User: An aspartate sits in a loop beside leucine, proline and isoleucine, a charge at the edge of an oily patch. It belongs to the target, the Bacillota transposase IS204/IS1001/IS1096/IS1165 zinc-finger domain-containing protein, and the binder is a 90-residue minibinder.

Target sequence: MDELIKLLDKNLICKSTKISTDSIYFYVESTRKNCTCPNCQMVSSRTHSRYKRSFQDLPIQEKKVIITLMNRKMFCDNPLCDRTTFAEYFSFIDSKAKKLED

Starting binder: MEEIIRLLKELKDRGFYRGLFSLIALVWMKLEQGVSSEKIVEALKEVVRIYAQLMEEAEQQGQELSEEEEERLQQRIINRFQELVRQLRQ

In silico complex, binder last:
């Protein structure tokens, strides 16, 4: 699984999977040690908090495919930056989440 | 495993984004169920061929697929892969 998931984002690993009657769950998290602040472009390494994000992909045989990401909110380490914190970004996952904003 | 990854990457490179995680999940499930990698490779080769053909036909017609149309097409590919693996009869 870990080799397969890297096709989506090289910075993701799958921590566990769970198969139920109506759903298939994948629990993923980041392998990154550092993140770049989107406002000031400085590298930041301090985690502010963690939170779960979930989204669906296309179903398999009537089972929902659900990905749960343990996402991170980082401190911006640049004292000159207007932004105190920022969320870690994953291009593939975040484009899927945009579809679920409603 | 290398061939499976190569074939999945070919789909990704051709724009198979909307169902990619689900196809990855399906491949993983079949490997865990004991389906041979050769059978998975055979099924993946066929769905890569089908997807490439459908995308080339859309391009030749100047057709730009909506998000919903892309999802339906990629769901068909996932369903076809599943059917092919089942047809190889264990």
């Amino acid at each position: 699984m870990d080799e397969l998931i890297k096709l989506l984002d090289k910075n993701l690993i799958c921590k566990s999977t769970k198969i139920s009657t109506d759903s298939i769950y994948f629990y993923v998290e980041s392998t990154r040690k550092n993140c770049t602040c989107p406002n000031c472009q400085m590298v930041s390494s301090r985690t502010h908090s963690r939170y779960k994000r979930s989204f669906q992909d296309l179903p398999i045989q009537e089972k929902k495919v659900i990905i749960t990401l343990m996402n991170r909110k980082m401190f911006c380490d640049n004292p000159l930056c207007d932004r105190t914190t920022f969320a870690e970004y994953f291009s593939f996952i975040d484009s899927k989440a945009k579809k679920l904003e409603d | 495993m290398e061939e499976i990854i190569r074939l999945l990457k070919e789909l990704k490179d051709r724009g198979f984004y909307r169902g990619l995680f689900s196809l990855i999940a399906l491949v993983w499930m079949k490997l865990e169920q004991g389906v041979s990698s050769e059978k998975i490779v055979e099924a993946l080769k066929e769905v890569v061929r089908i997807y490439a053909q459908l995308m080339e036909e859309a391009e030749q017609q100047g057709q730009e697929l909506s998000e919903e149309e892309e999802e339906r097409l990629q769901q068909r590919i996932i369903n076809r892969f599943q059917e092919l693996v089942r047809q190889l009869r264990q």

How do they meet?

Reply: All structures and binding effects here are computed, not measured. The binder's first helix lies against target Leu7. Its second reaches that aspartate, Asp57, and a hydrophobic surface including target Phe26, Ile60, Val65 and Ile67. Its fourth runs along target Leu58 to Gln61. Each variant makes replacements in the baseline, the best binder so far.

User: What is the expected outcome of Lys12Met?

Reply: Binding is likely comparable, so the baseline stays. In the first helix, binder Lys12 touches target Leu7 and hydrogen-bonds to its backbone. Methionine keeps only the nonpolar contact, while binder Leu20 gains target Phe92. The hydrogen bond appears dispensable.

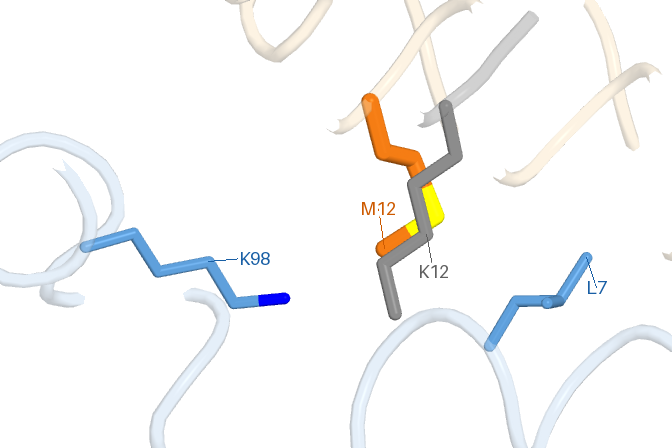
Lys12Met near target Leu7 and Lys98, with the old side chain gray, the new one orange and target residues blue. The close-ups each come from a single predicted structure, whose polar contacts are dashed; the text counts only contacts that most of the models share.

User: Briefly, Ile5Met + Ile24Val and binding?

Reply: No real effect is predicted, and neither is kept. Binder Ile5 touches target Glu3, and methionine extends to Leu4 and Leu7 too. In the second helix, binder Ile24 meets target Met1, Leu4, Leu7 and Leu8, whereas the shorter valine reaches only Leu4. Gain and loss may cancel.

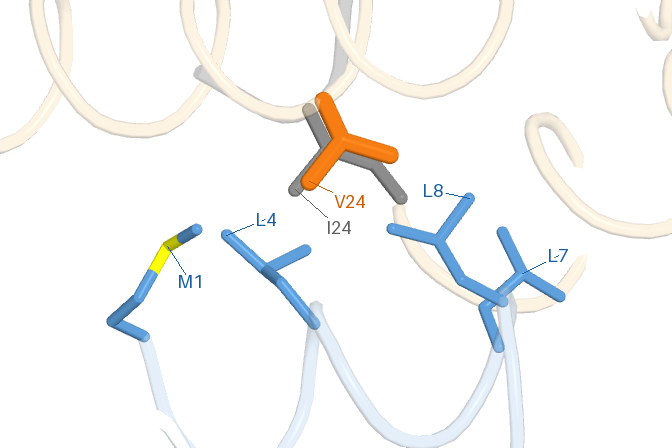
Ile24Val with target Met1, Leu4, Leu7 and Leu8.

User: Does the Lys9Arg variant bind less well than the baseline?

Reply: No, it is predicted to bind about as well, and the baseline stands. Either side chain rests against target Leu7 from the first helix. Both offer a carbon stem and a positive tip, so a leucine neighbor probably finds little difference.

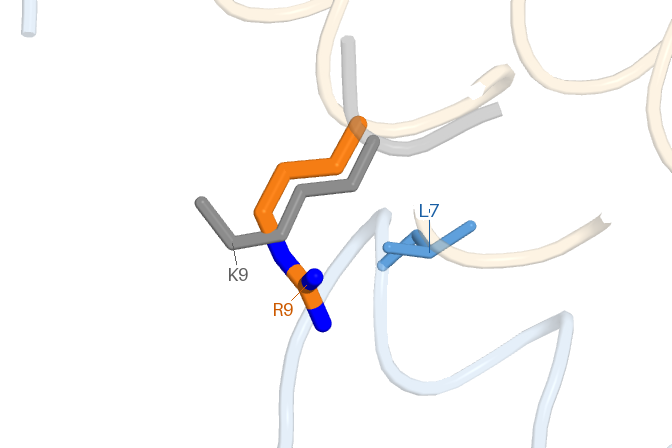
Lys9Arg beside target Leu7.

User: Does Leu8Tyr + Ser22Leu improve recognition of the target?

Reply: No, predicted recognition worsens, and both are dropped. Binder position 8 touches target Leu7 either way. Early in the second helix, binder Ser22 hydrogen-bonds through its backbone to target Asp57 and also bonds to the backbone of Leu58. Leucine trades these bonds for nonpolar contact with Leu58 and Ile60, and binder Phe21 loses its backbone bond to Asp57. Bulk may dislodge this end of the helix, though the tyrosine could share the blame.

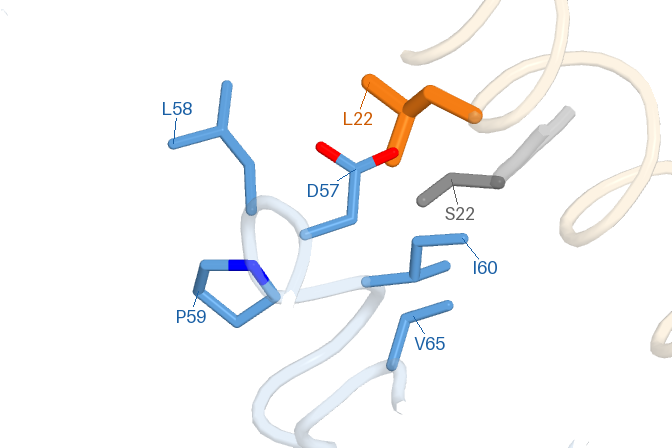
Ser22Leu among target Asp57, Leu58, Pro59, Ile60 and Val65.

User: What is the forecast for Ala25Lys?

Reply: Binding is likely impaired, so alanine stays. From the second helix, binder Ala25 sets its methyl group against target Phe26. Lysine adds target Ile24 and Ile60 and a hydrogen bond to Thr17, but binder Ser22 and Trp28 lose contacts. A long, charged side chain probably fits poorly in this hydrophobic spot.

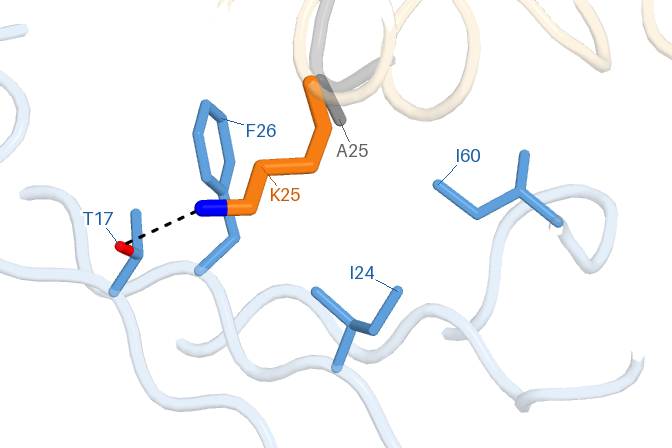
Ala25Lys with target Thr17, Ile24, Phe26 and Ile60.

User: In short, Lys12Met + Gln74His and binding?

Reply: The pair is predicted to improve it and becomes the baseline. Met12 again keeps target Leu7 without the hydrogen bond, and position 74, in the fourth helix, only grazes target Leu58 before and after. Elsewhere, binder Arg18 gains a salt bridge with target Asp57 and a bond to the backbone of Gln56, while binder Leu8 and Ile24 lose target Leu7. Lys12Met alone is neutral, which points to histidine or the combination, but their own contacts do not explain the gain.

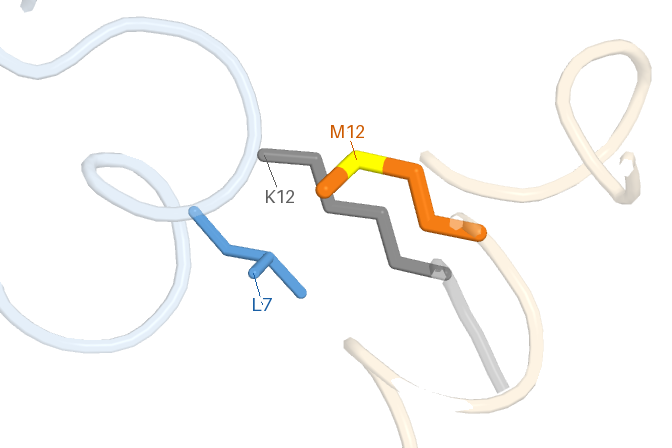
Lys12Met beside target Leu7.

User: Does the Phe21Leu variant bind less well than this baseline?

Reply: No, it is predicted to bind better, and it is carried forward. In the second helix, leucine retains the phenylalanine's contacts with target Phe26, Val65 and Ile67 and its backbone bond to Asp57, but gives up target Met1, Ile5 and Leu8. Binder Ile5 and Leu8 gain contact with target Leu7, although Ser22 loses Asp57. A smaller hydrophobic side chain may let the helices settle more comfortably.

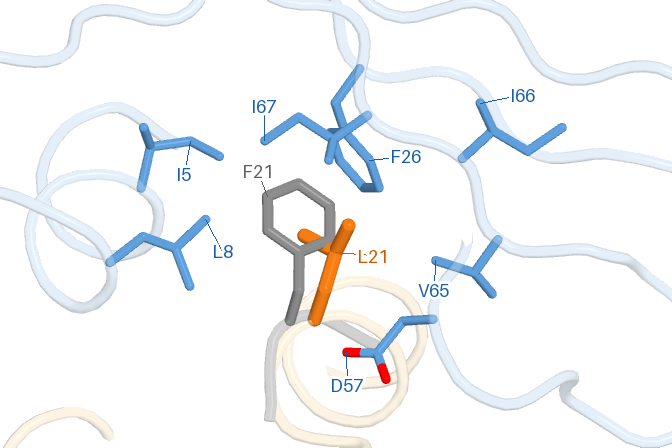
Phe21Leu among target Ile5, Leu8, Phe26, Asp57, Val65, Ile66 and Ile67.

User: Does Ile4Trp confer improved recognition?

Reply: No, predicted recognition is essentially unaffected, and isoleucine remains. In the first helix, tryptophan turns a glancing touch with target Leu4 into a proper contact. However, binder Ile5 loses that leucine and Met12 loses target Leu7, so the ring seems merely to redistribute contact.

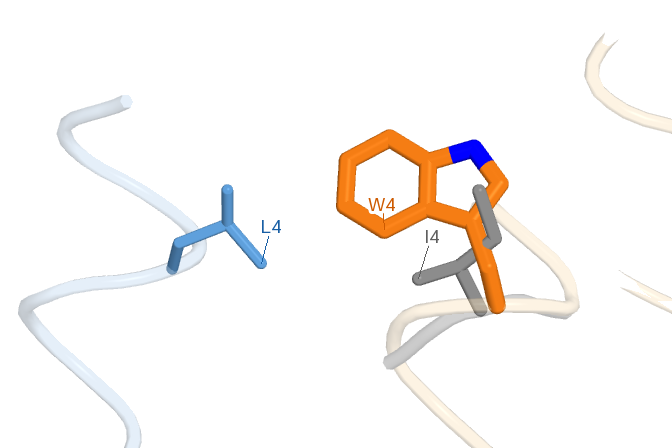
Ile4Trp beside target Leu4.

User: What outcome is expected for Ala25Leu?

Reply: Binding is likely weaker, and the baseline holds. Leucine reaches target Ile24 and Ile60 but loses alanine's contact with Phe26. Binder Leu21 also loses target Val65, and Trp28 loses Ile19. Since both lysine and an uncharged side chain do worse, size is the likelier problem.

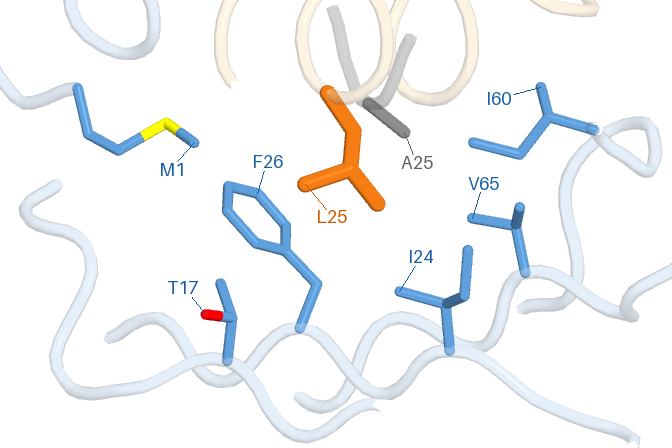
Ala25Leu with target Met1, Thr17, Ile24, Phe26, Ile60 and Val65.

User: Briefly, Ser22Tyr and binding?

Reply: It is predicted to impair it severely and is discarded. Serine's bond to the backbone of target Leu58 gives way to contacts with Ile60, Lys63 and Val65 and a backbone bond to Asp57. Meanwhile, binder Arg18 loses its salt bridge, Leu26 loses target Ile60, and Gln75 loses its bond to target Pro59. The ring apparently makes room by disturbing the fit along the target loop.

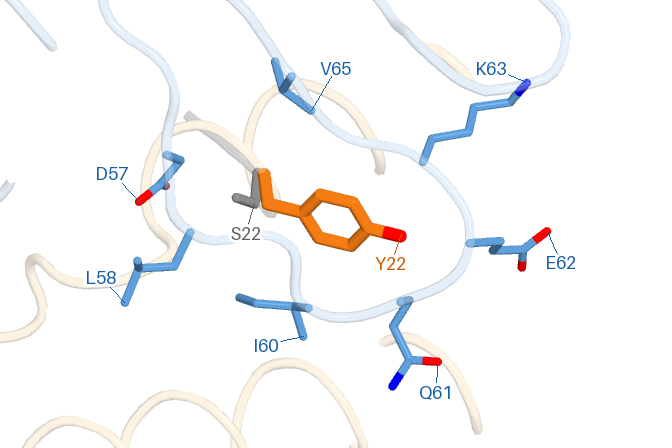
Ser22Tyr with target Asp57, Leu58, Ile60, Gln61, Glu62, Lys63 and Val65.

User: Does Ser22Ala + Glu67Arg bind less well than the baseline?

Reply: No, the prediction is better binding, and both enter the baseline. Alanine gives up the bond to target Leu58, while its backbone bonds to Asp57. Backbone NH groups at the start of a helix suit such a carboxylate, and a small side chain may ease the approach. In the fourth helix, binder Glu67 touches target Lys99, whereas arginine forms a salt bridge with Glu101. Either replacement, or both, could supply the gain.

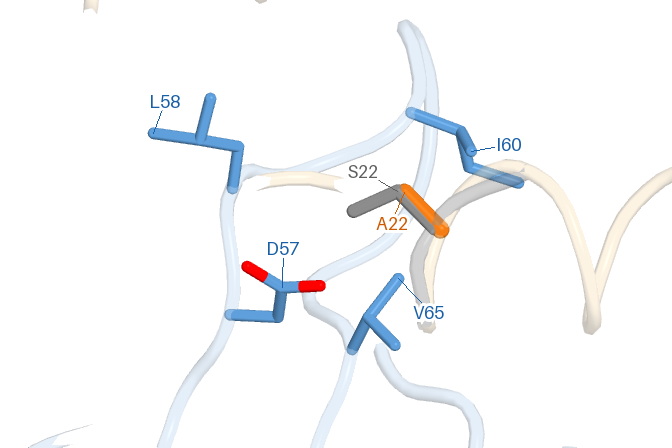
Ser22Ala with target Asp57, Leu58, Ile60 and Val65.

User: Does Ala25Glu + Arg67Glu give improved recognition?

Reply: No, predicted recognition worsens greatly, and neither is kept. Binder Glu25 puts a charge among hydrophobic target Ile24, Phe26 and Ile60, where alanine meets only Phe26. Position 67 swaps its salt bridge with target Glu101 for one with Lys99, and the first helix loses contact with target Leu4 and Leu7 at Ile5. The other results at position 25 make Glu25 a suspect, but the effects are not separated.

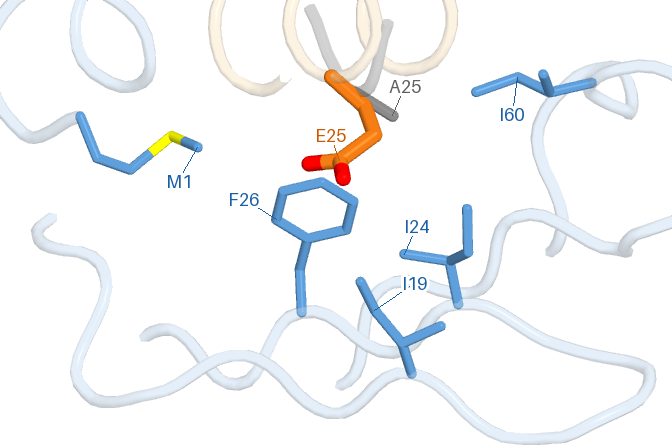
Ala25Glu with target Met1, Ile19, Ile24, Phe26 and Ile60.

User: What is the expected outcome of Ala22Gln?

Reply: Binding is likely much impaired, so alanine remains. Glutamine touches target Asp57, Leu58 and Ile60 and restores a bond to the Leu58 backbone, but the backbone bond to Asp57 disappears. Binder Arg18 loses its salt bridge, and Leu21 loses target Phe26. Alongside leucine and tyrosine, this suggests that bulk is unwelcome here, polar or not.

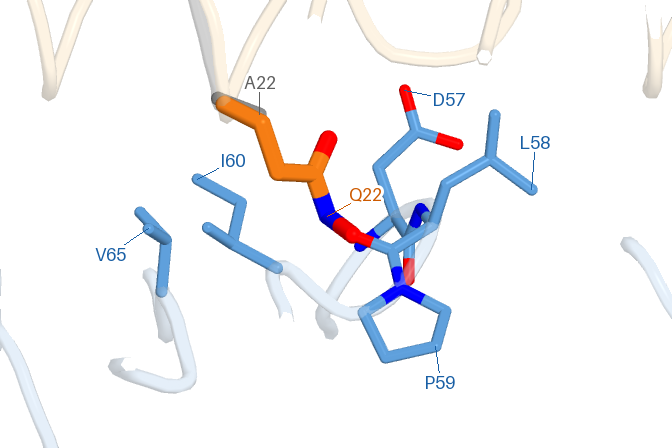
Ala22Gln with target Asp57, Leu58, Pro59, Ile60 and Val65.

User: In brief, Gln75Leu and binding?

Reply: No appreciable effect is predicted, and glutamine stays. From the fourth helix, binder Gln75 touches target Pro59 and bonds to its backbone. Leucine cannot make that bond but contacts both Leu58 and Pro59, apparently an even trade.

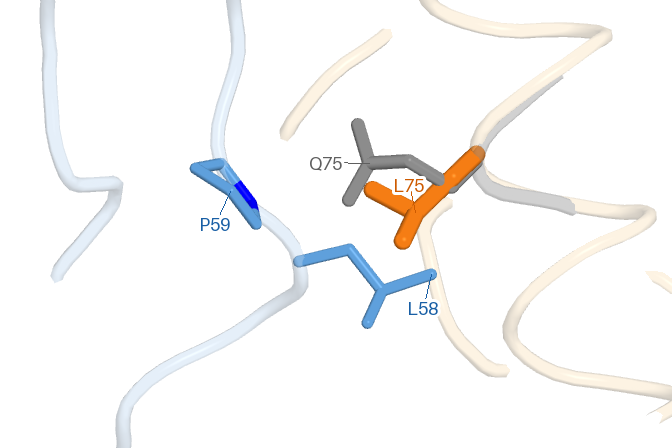
Gln75Leu beside target Leu58 and Pro59.

User: Does the Met29Ile variant bind less well?

Reply: No, it is expected to bind about as well, leaving the baseline unchanged. Further along the second helix, binder Met29 lies against target Ile19 and Ile24, which the shorter isoleucine only brushes. These contacts seem to contribute little.

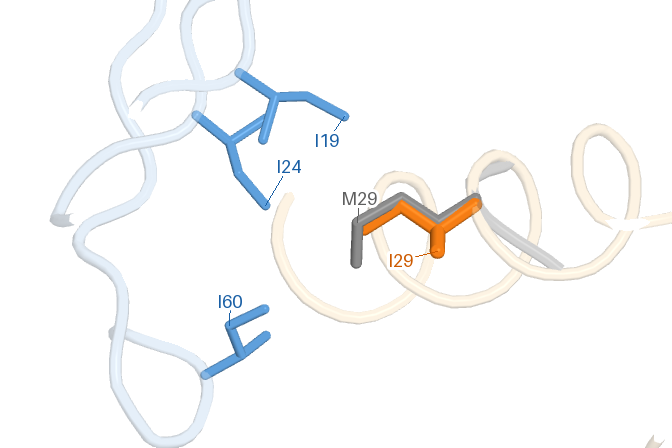
Met29Ile with target Ile19, Ile24 and Ile60.

User: Does Leu20Gln + Leu21Ala improve recognition?

Reply: No, predicted recognition falls sharply, and both are dropped. At binder position 20, glutamine preserves the contact with target Leu8 and the backbone bond to Asp57. Ala21 keeps Asp57 and Ile67 but no longer reaches target Phe26 or Val65. Binder Arg67 also loses its salt bridge. An underfilled hydrophobic surface is a plausible cause, though the polar Gln20 may contribute.

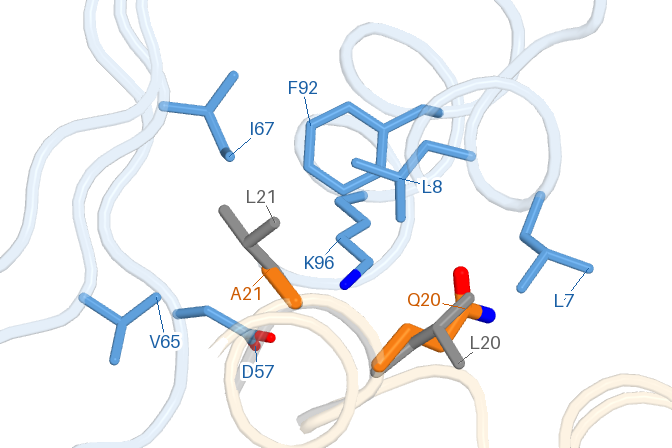
Leu20Gln + Leu21Ala with target Leu7, Leu8, Asp57, Val65, Ile67, Phe92 and Lys96.

User: Which design is best overall?

Reply: The one carrying Lys12Met + Phe21Leu + Ser22Ala + Glu67Arg + Gln74His. Its predicted binding is far better than the starting binder's, and its interface is modelled with confidence.

Final binder: MEEIIRLLKELMDRGFYRGLLALIALVWMKLEQGVSSEKIVEALKEVVRIYAQLMEEAEQQGQELSREEEERLHQRIINRFQELVRQLRQ

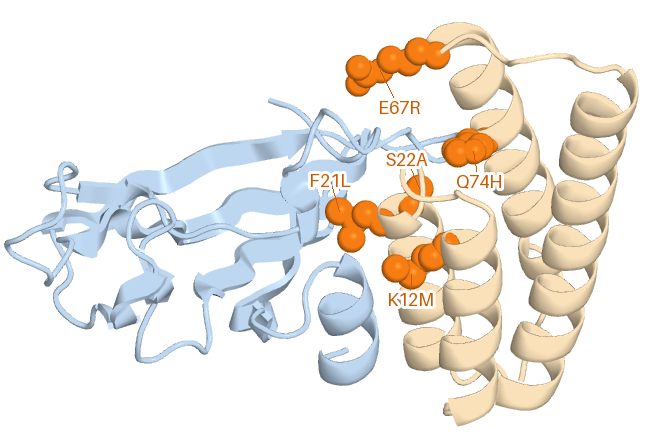
The whole final complex, with the target pale blue, the binder pale orange and side chains that differ from the start as orange spheres.

User: What does this target want from a binder?

Reply: The predictions favor a helix that starts snugly against target Asp57, with the backbone of binder residues 19 to 22 hydrogen-bonding to it and Arg18 adding a salt bridge. Binder position 21 does best with a medium-sized hydrophobic side chain, leucine, against target Phe26, Val65 and Ile67. Positions 22 and 25 favor small residues, with alanine at both in the best design.

Around that core, binder positions 5, 8, 9, 12 and 24 offer nonpolar surface to target Leu7 and its neighbors, and tolerate some variation. The fourth helix follows target Leu58 to Gln61, accepting glutamine or leucine at position 75, and presents Arg67 to target Glu101. Arg67 and His74 each arrive with another replacement, so their individual value is uncertain.

The predictions disfavor larger side chains at 22 or 25, whether charged, polar or hydrophobic, and stripping the leucines from 20 and 21 together. Extra contacts from one side chain tend not to help when its neighbors lose theirs.